Side-chain substitutions in a nanobody directed at 7,8-dihydroneopterin aldolase

A phenylalanine in a loop, with several lysines and an arginine for neighbours, marks the site considered here on 7,8-dihydroneopterin aldolase, a folate biosynthesis enzyme from Actinomycetota. All structures and effects described below are computed predictions, and none has been verified by measurement.

The target sequence is: MSDKIIICGVSAKGFHGVLGREQRKGQKFIVDVELTLNLKKLNDDLNKTVNYADVVELINNHITGKPVLLIETLAENIGKDILRKYKKTSNVLVRVHKPKAPIAFRFKDIVVQIEIKK

The starting binder, a nanobody, is: QVQLVESGGGLVQPGGSLRLSCAASGFTFSRTFMNWVRQPPGKGLEWVSGINQNGDFSTYADSVEGRFTIIRDNDKKMVYLQMTSLKTEDTAVYYCAKDGDFDDDDYDDFDDLVSEGQGTQVTVSS

The predicted pose of the binder on its target:
Amino acid sequence: MSDKIIICGVSAKGFHGVLGREQRKGQKFIVDVELTLNLKKLNDDLNKTVNYADVVELINNHITGKPVLLIETLAENIGKDILRKYKKTSNVLVRVHKPKAPIAFRFKDIVVQIEIKK
Amino acid sequence: QVQLVESGGGLVQPGGSLRLSCAASGFTFSRTFMNWVRQPPGKGLEWVSGINQNGDFSTYADSVEGRFTIIRDNDKKMVYLQMTSLKTEDTAVYYCAKDGDFDDDDYDDFDDLVSEGQGTQVTVSS
């Protein structure tokens, strides 16, 4: 298996990071998630699936909420929260992008990917 | 149309306290980071403090940290700045400002901030 709901590119300003500048000025973060659940035989019944609009809002609240030091922690917090709130989900993959990380070298993106199983 | 109306300024002695208020309208307040900025006499704008959408995370300029507290009330669409231990250096016109759209990825001091109000004068003098 598995069927998936994939949500790409949830972006907002957040204050995650270890540097004072990051915690004061913030920066753009981008989050993708993949929710693994059975999407067959739903009989067009909203109660048998996960409302992806709610998941987008959950992700946005994590990005814009209380900061953490590590994007690994942000990714883990999002994944755990999804699993706790959406019991139909057996597995969640979370990618957190930090494309504007204040590093003195050129790069296009930095991405942390965490996968959490029920 | 975005409107930000500041109030609560006044004349106070060093060591005193004031609470500034900002009434906001014309945008989705509960989804917008809010800020206070100030303009000291004869100087440019200086960022003072910011607060996230839910009000559970706040940031402060080094010069005011520990003395100023930013607070928001999303039901009333209000932002406040509680100022204590005021110094003569805090004399300025204070403006509240919303974050601009972040379509532009660059985050600079005031480049991404929108201030629409007349401001409120705070004067700290013995």

Residues are numbered sequentially along each chain, not by an antibody scheme. Initially, binder Phe33, Phe57 and Thr59 gather around target Phe15, while Asp99, in the acidic third binding loop (CDR3), pairs with target Lys13. Each mutant derives from the best binder so far, the incumbent, and is compared with it.

The first mutant changes Thr32 to Tyr in CDR1 and Asp101 to Pro, Phe110 to Glu and Leu113 to Met in CDR3. None of the original residues touches the target steadily. The predicted effect on binding is unfavorable, and the starting design stays. The mutant cannot be placed reliably, so contacts offer no explanation.

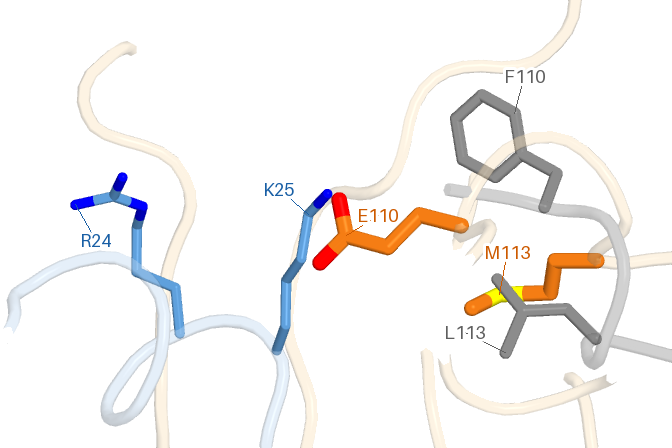
Phe110 to Glu and Leu113 to Met are shown near target Arg24 and Lys25, with old side chains gray, new ones orange and target residues blue. Only one of the repeated predictions is pictured each time, with dashes for its possible hydrogen bonds; only those that persist from model to model count as bonds in the text.

Phe57 to Tyr alters a CDR2 ring that lies against target Phe15 and Pro67. Modelled binding is stronger than the incumbent's, and the substitution is kept. Tyrosine preserves both contacts and adds a hydrogen bond to the backbone of target Gln23. That bond plausibly outweighs the lost contact between binder Thr59 and target Phe15.

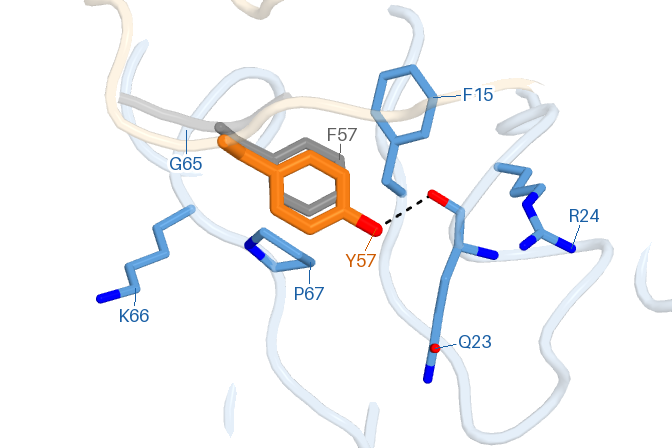
Phe57 to Tyr is shown with target Phe15, Gln23 and Pro67.

The next mutant combines Asp56 to Met, Asp99 to Glu, Asp104 to Thr and Phe110 to Glu. The old residues respectively rest on target Lys66, form a salt bridge with Lys13, graze Lys28 and lean on Lys25. The set probably impairs binding severely and is discarded. No dependable pose emerges; disturbing several lysine partners may be responsible, but no substitution can be singled out.

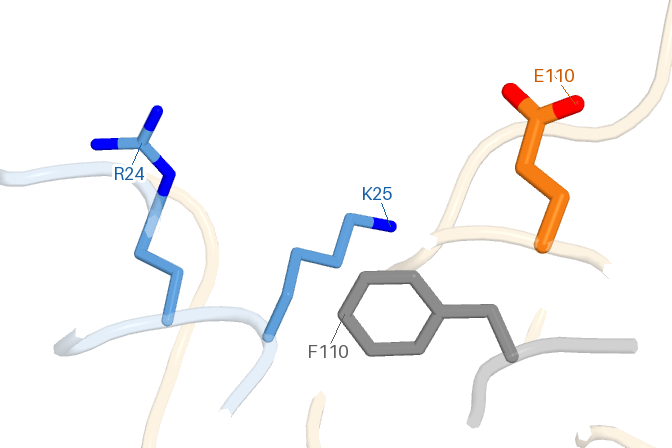
Phe110 to Glu is shown beside target Arg24 and Lys25.

Gln53 to Pro replaces a CDR2 residue resting on target Thr64. The computed verdict is a gain, making this the incumbent. Proline retains the contact, while binder Thr59 regains target Phe15 and binder Tyr107 meets target Lys28. By restricting the backbone, proline may steady a loop shape that suits the site.

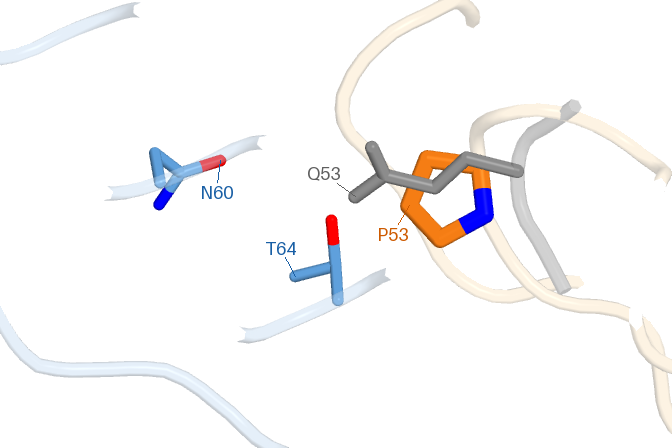
Gln53 to Pro is shown with target Asn60 and Thr64.

Phe102 to Leu exchanges a CDR3 ring that contacts target Ala12 and Lys28. With leucine in place, the binder is predicted to match the incumbent, which is retained. Leucine holds only the Ala12 contact, suggesting that the ring's reach to Lys28 contributes little.

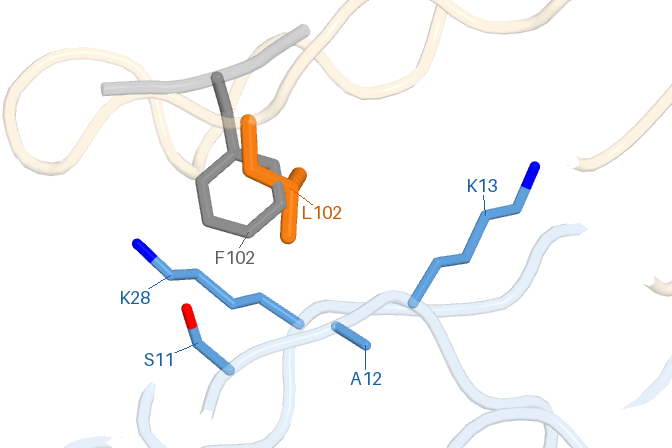
Phe102 to Leu is shown with target Ser11, Ala12, Lys13 and Lys28.

Asn52 to Phe replaces a CDR2 amide that hydrogen-bonds to the backbone of target Thr64. The prediction is strongly unfavorable, and asparagine stays. No reliable complex is obtained. A phenyl ring cannot supply that hydrogen bond and may also be too bulky here.

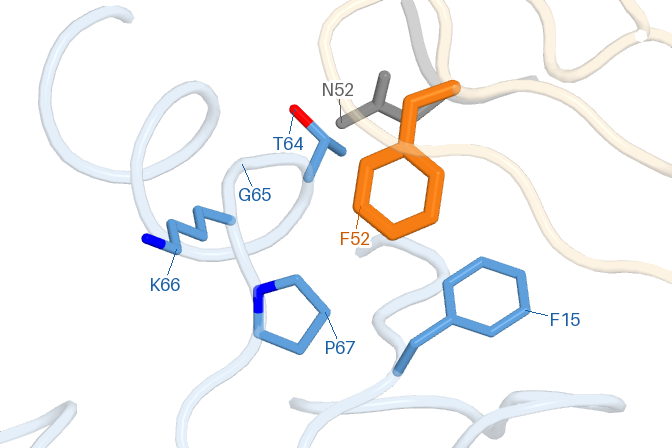
Asn52 to Phe is shown with target Phe15 and Thr64 through Pro67.

Phe33 to Trp is paired with Tyr107 to Trp. Phe33, in CDR1, contacts target Lys13, Phe15 and Thr64, while Tyr107 lies on target Lys28 and Ile30. Expected binding is weaker than the incumbent's, and neither is kept. Trp33 retains its partners and bonds to the Lys13 backbone, but Trp107 only brushes Lys28. Binder Tyr57 gains target Lys66 yet loses its bond to Gln23, and binder Asp56 and Thr59 leave target Lys66 and Arg24, respectively. One or both larger rings may shift the interface, costing more than the new bond returns.

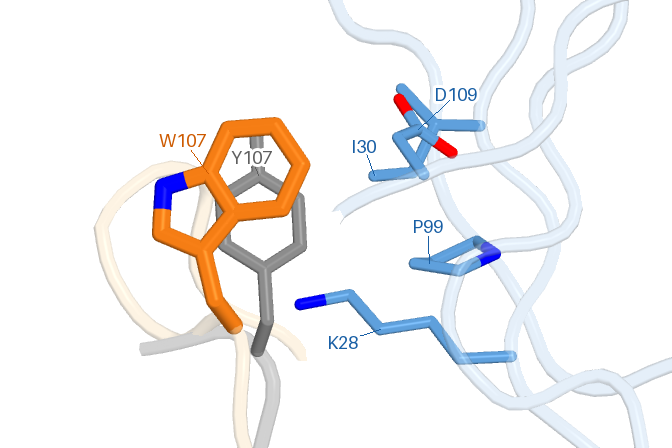
Tyr107 to Trp is shown with target Lys28 and Ile30.

Asp103 to Met changes a CDR3 residue in glancing contact with target Lys28. It probably makes no difference to binding and is not adopted. Methionine reaches target Ala12 while binder Phe102 loses target Lys28, an apparently even exchange.

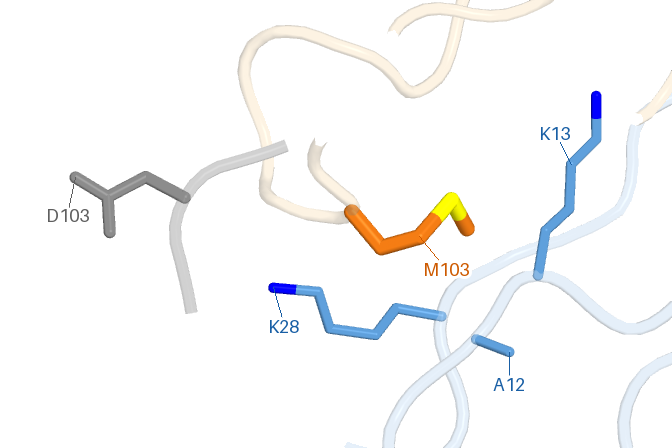
Asp103 to Met is shown with target Ala12, Lys13 and Lys28, the old binder overlaid on the new pose.

Another mutant joins Arg31 to Tyr in CDR1 with Phe102 to Leu, Phe110 to Leu and Asp112 to Asn in CDR3. Arg31 and Asp112 lack steady partners; Phe102 touches target Ala12 and Lys28, and Phe110 now touches target Lys13, Gln27 and Lys28. The predicted verdict is a gain, and all four are carried forward. Tyr31 lies against target Glu57 and hydrogen-bonds to it, Leu102 skims target Lys13, and Leu110 and Asn112 make no lasting contact. The new bond and the removal of an arginine from a binder facing a basic site are plausible contributors, although neither is isolated.

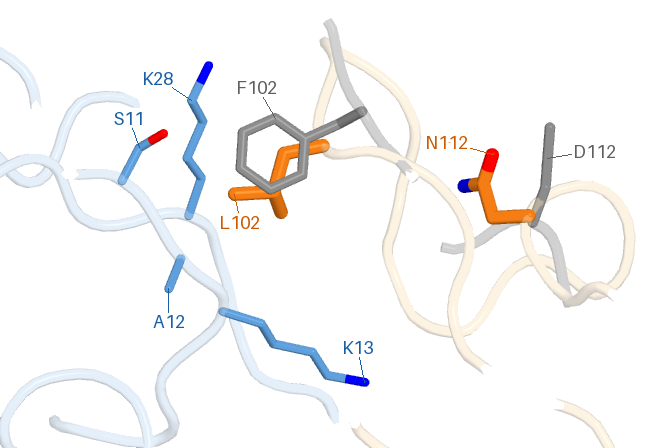
Phe102 to Leu and Asp112 to Asn are shown with target Ser11, Ala12, Lys13 and Lys28.

Asp106 to Tyr alters a CDR3 position with no stable target contact. So modified, the binder is expected to equal the incumbent, which stays. Tyrosine finds no partner either, which may explain the indifference.

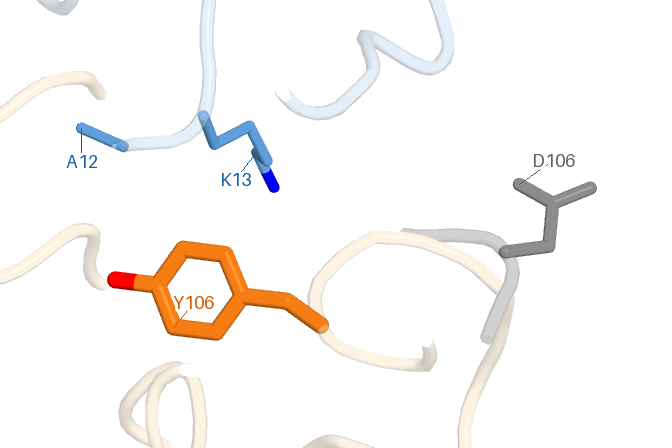
Asp106 to Tyr is shown with target Ala12 and Lys13, the old binder overlaid on the new pose.

Tyr107 to Asp replaces a ring now lying against target Lys13 and Gln27. The computed effect on binding is neutral, and tyrosine is retained. Aspartate makes no steady contact, so the ring's packing appears dispensable.

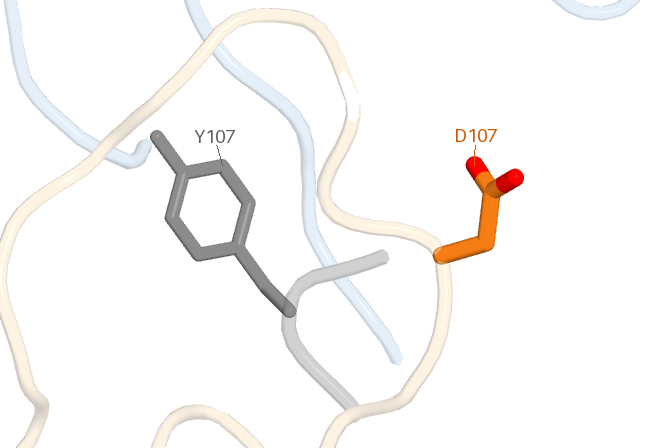
Tyr107 to Asp is shown with the old binder overlaid on the new pose and no target residue near enough to draw.

Asn54 to Lys in CDR2 accompanies Asp101 to Pro in CDR3, neither original residue having a steady target partner. Predicted binding is stronger than the incumbent's, and both are kept. The new residues also lack partners, although binder Leu102 gains target Lys28. An indirect effect on loop shape is conceivable, but the contacts do not establish which substitution matters. Pro101 also belonged to the first, rejected mutant, a reminder that a group's outcome need not apply to each member.

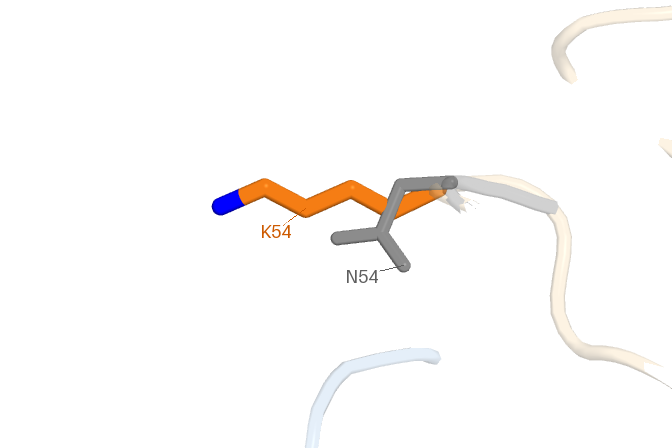
Asn54 to Lys is shown with no target residue near enough to draw.

Asn52 to Gln lengthens the side chain bonded to the backbone of target Thr64. It probably impairs binding greatly and is rejected. Glutamine keeps the bond and presses against target Phe15 and Thr64, but binder Phe33 loses target Lys13 and Thr64, and binder Tyr31 loses its bond to target Glu57. The extra methylene seems to be accommodated at the expense of CDR1.

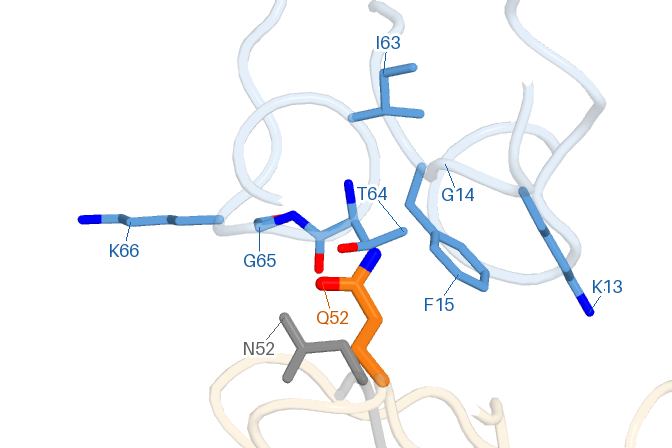
Asn52 to Gln is shown with target Lys13, Phe15 and Thr64.

Asp56 to Tyr replaces the CDR2 carboxylate lying against target Lys66. The modelled verdict is a large loss, and aspartate stays. Tyrosine contacts both Gly65 and Lys66 of the target, so packing alone does not explain the result. Losing a negative charge beside the lysine is a reasonable interpretation.

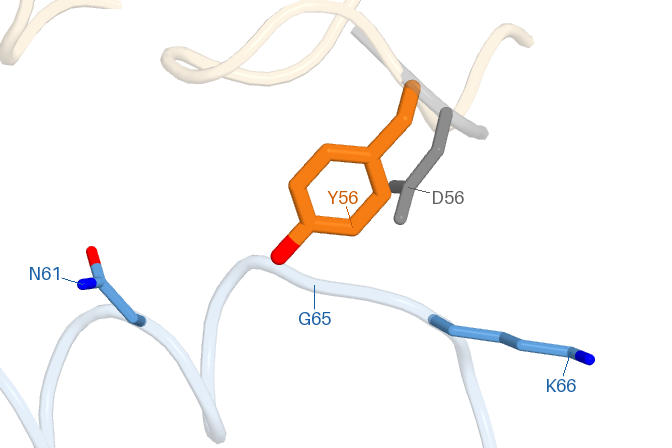
Asp56 to Tyr is shown with target Asn61, Gly65 and Lys66.

Asp105 to Glu and Tyr107 to Phe change CDR3 residues that lightly touch target Lys100 and Lys13, respectively. With both in place, the binder is predicted to match the incumbent, and neither is adopted. Glu105 has no steady partner, while Phe107 meets target Lys13, Gln27 and Lys28. Again, packing at position 107 seems to count for little.

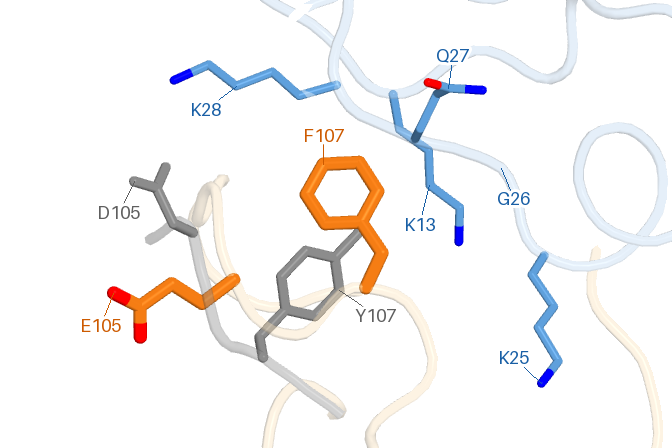
Asp105 to Glu and Tyr107 to Phe are shown with target Lys13, Gln27 and Lys28, the old binder overlaid on the new pose.

Thr59 to Asn is combined with Asp99 to Glu. Thr59, at the edge of CDR2, rests on target Phe15 and Arg24, and Asp99 forms the salt bridge to target Lys13. The prediction is unfavorable, and the incumbent stands. Asn59 trades the packing for a hydrogen bond to the Arg24 backbone, while Glu99 touches Lys13 without bridging to it. Either loss could be responsible, and equal charge evidently does not guarantee equal geometry.

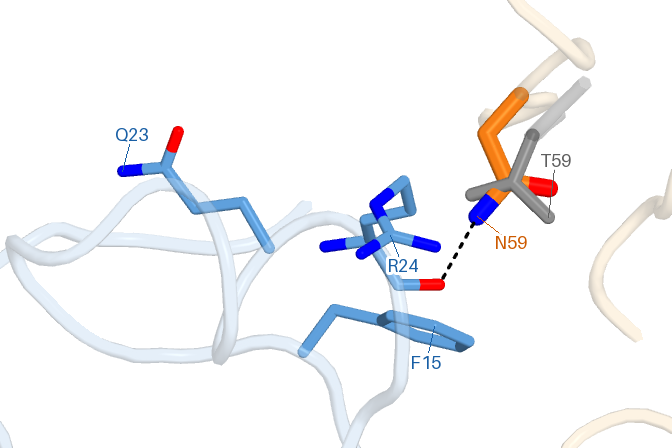
Thr59 to Asn is shown with target Phe15, Gln23 and Arg24.

A further mutant carries Asn52 to Asp, Asp99 to Ile, Leu102 to Phe and Asp109 to Tyr. Asn52 bonds to target Thr64 and Asp99 to target Lys13; Leu102 covers target Ser11, Ala12, Lys13 and Lys28, and Asp109 grazes target Lys25. Computed binding is far weaker than the incumbent's, and the set is discarded. No trustworthy pose results. Removing both the hydrogen-bond donor at 52 and the charge at 99 is a likely, though unisolated, cause.

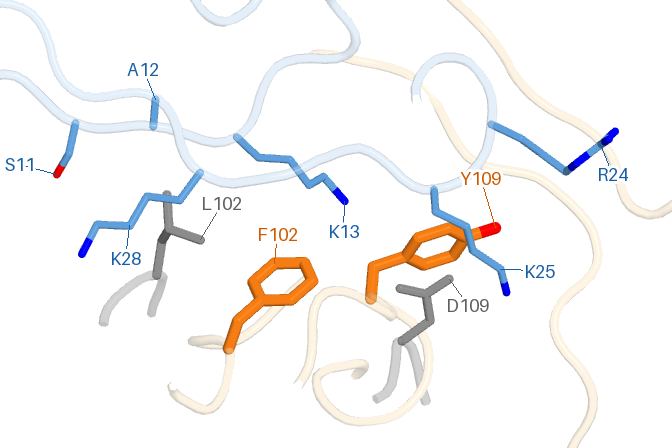
Leu102 to Phe and Asp109 to Tyr are shown with target Ala12, Lys13, Lys25 and Lys28, the mutant overlaid on the earlier pose.

The best design overall thus carries Arg31 to Tyr, Gln53 to Pro, Asn54 to Lys, Phe57 to Tyr, Asp101 to Pro, Phe102 to Leu, Phe110 to Leu and Asp112 to Asn. Its interface is modelled with confidence, and it is predicted to bind far better than the starting nanobody.

Its sequence is: QVQLVESGGGLVQPGGSLRLSCAASGFTFSYTFMNWVRQPPGKGLEWVSGINPKGDYSTYADSVEGRFTIIRDNDKKMVYLQMTSLKTEDTAVYYCAKDGPLDDDDYDDLDNLVSEGQGTQVTVSS

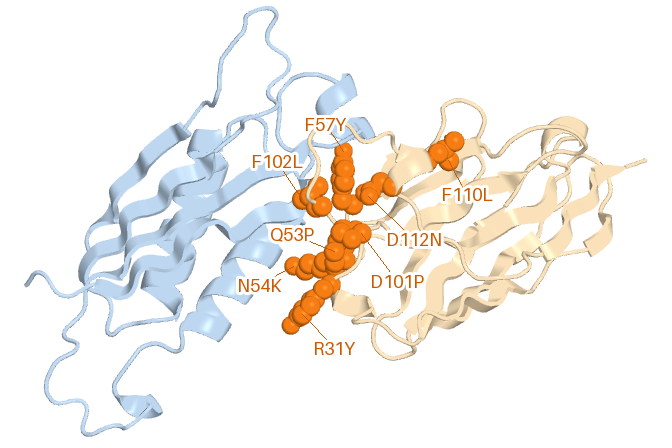
The final complex is shown with the target pale blue, the binder pale orange and side chains that differ from the start as orange spheres.

Against this target, the predictions favor a close fit around target Phe15 and Thr64, provided by binder Phe33, a short amide at Asn52, proline at 53, a hydroxyl-bearing ring at Tyr57 and probably threonine at 59. They also favor aspartates at binder positions 56 and 99, facing target Lys66 and Lys13, and a tyrosine at 31 reaching target Glu57, although the evidence for 31, 33, 59 and 99 comes only from combined substitutions. Binder position 102 accepts either leucine or phenylalanine, and the changes tried singly at 103, 106 and 107 matter little. The predictions argue against enlarging Asn52, giving up either of those aspartates or introducing tryptophans at 33 and 107 together, and glutamate at 110 remains suspect, having appeared only in losing combinations. An added contact is expected to help chiefly when the central hydrogen bonds and charge pairs survive it.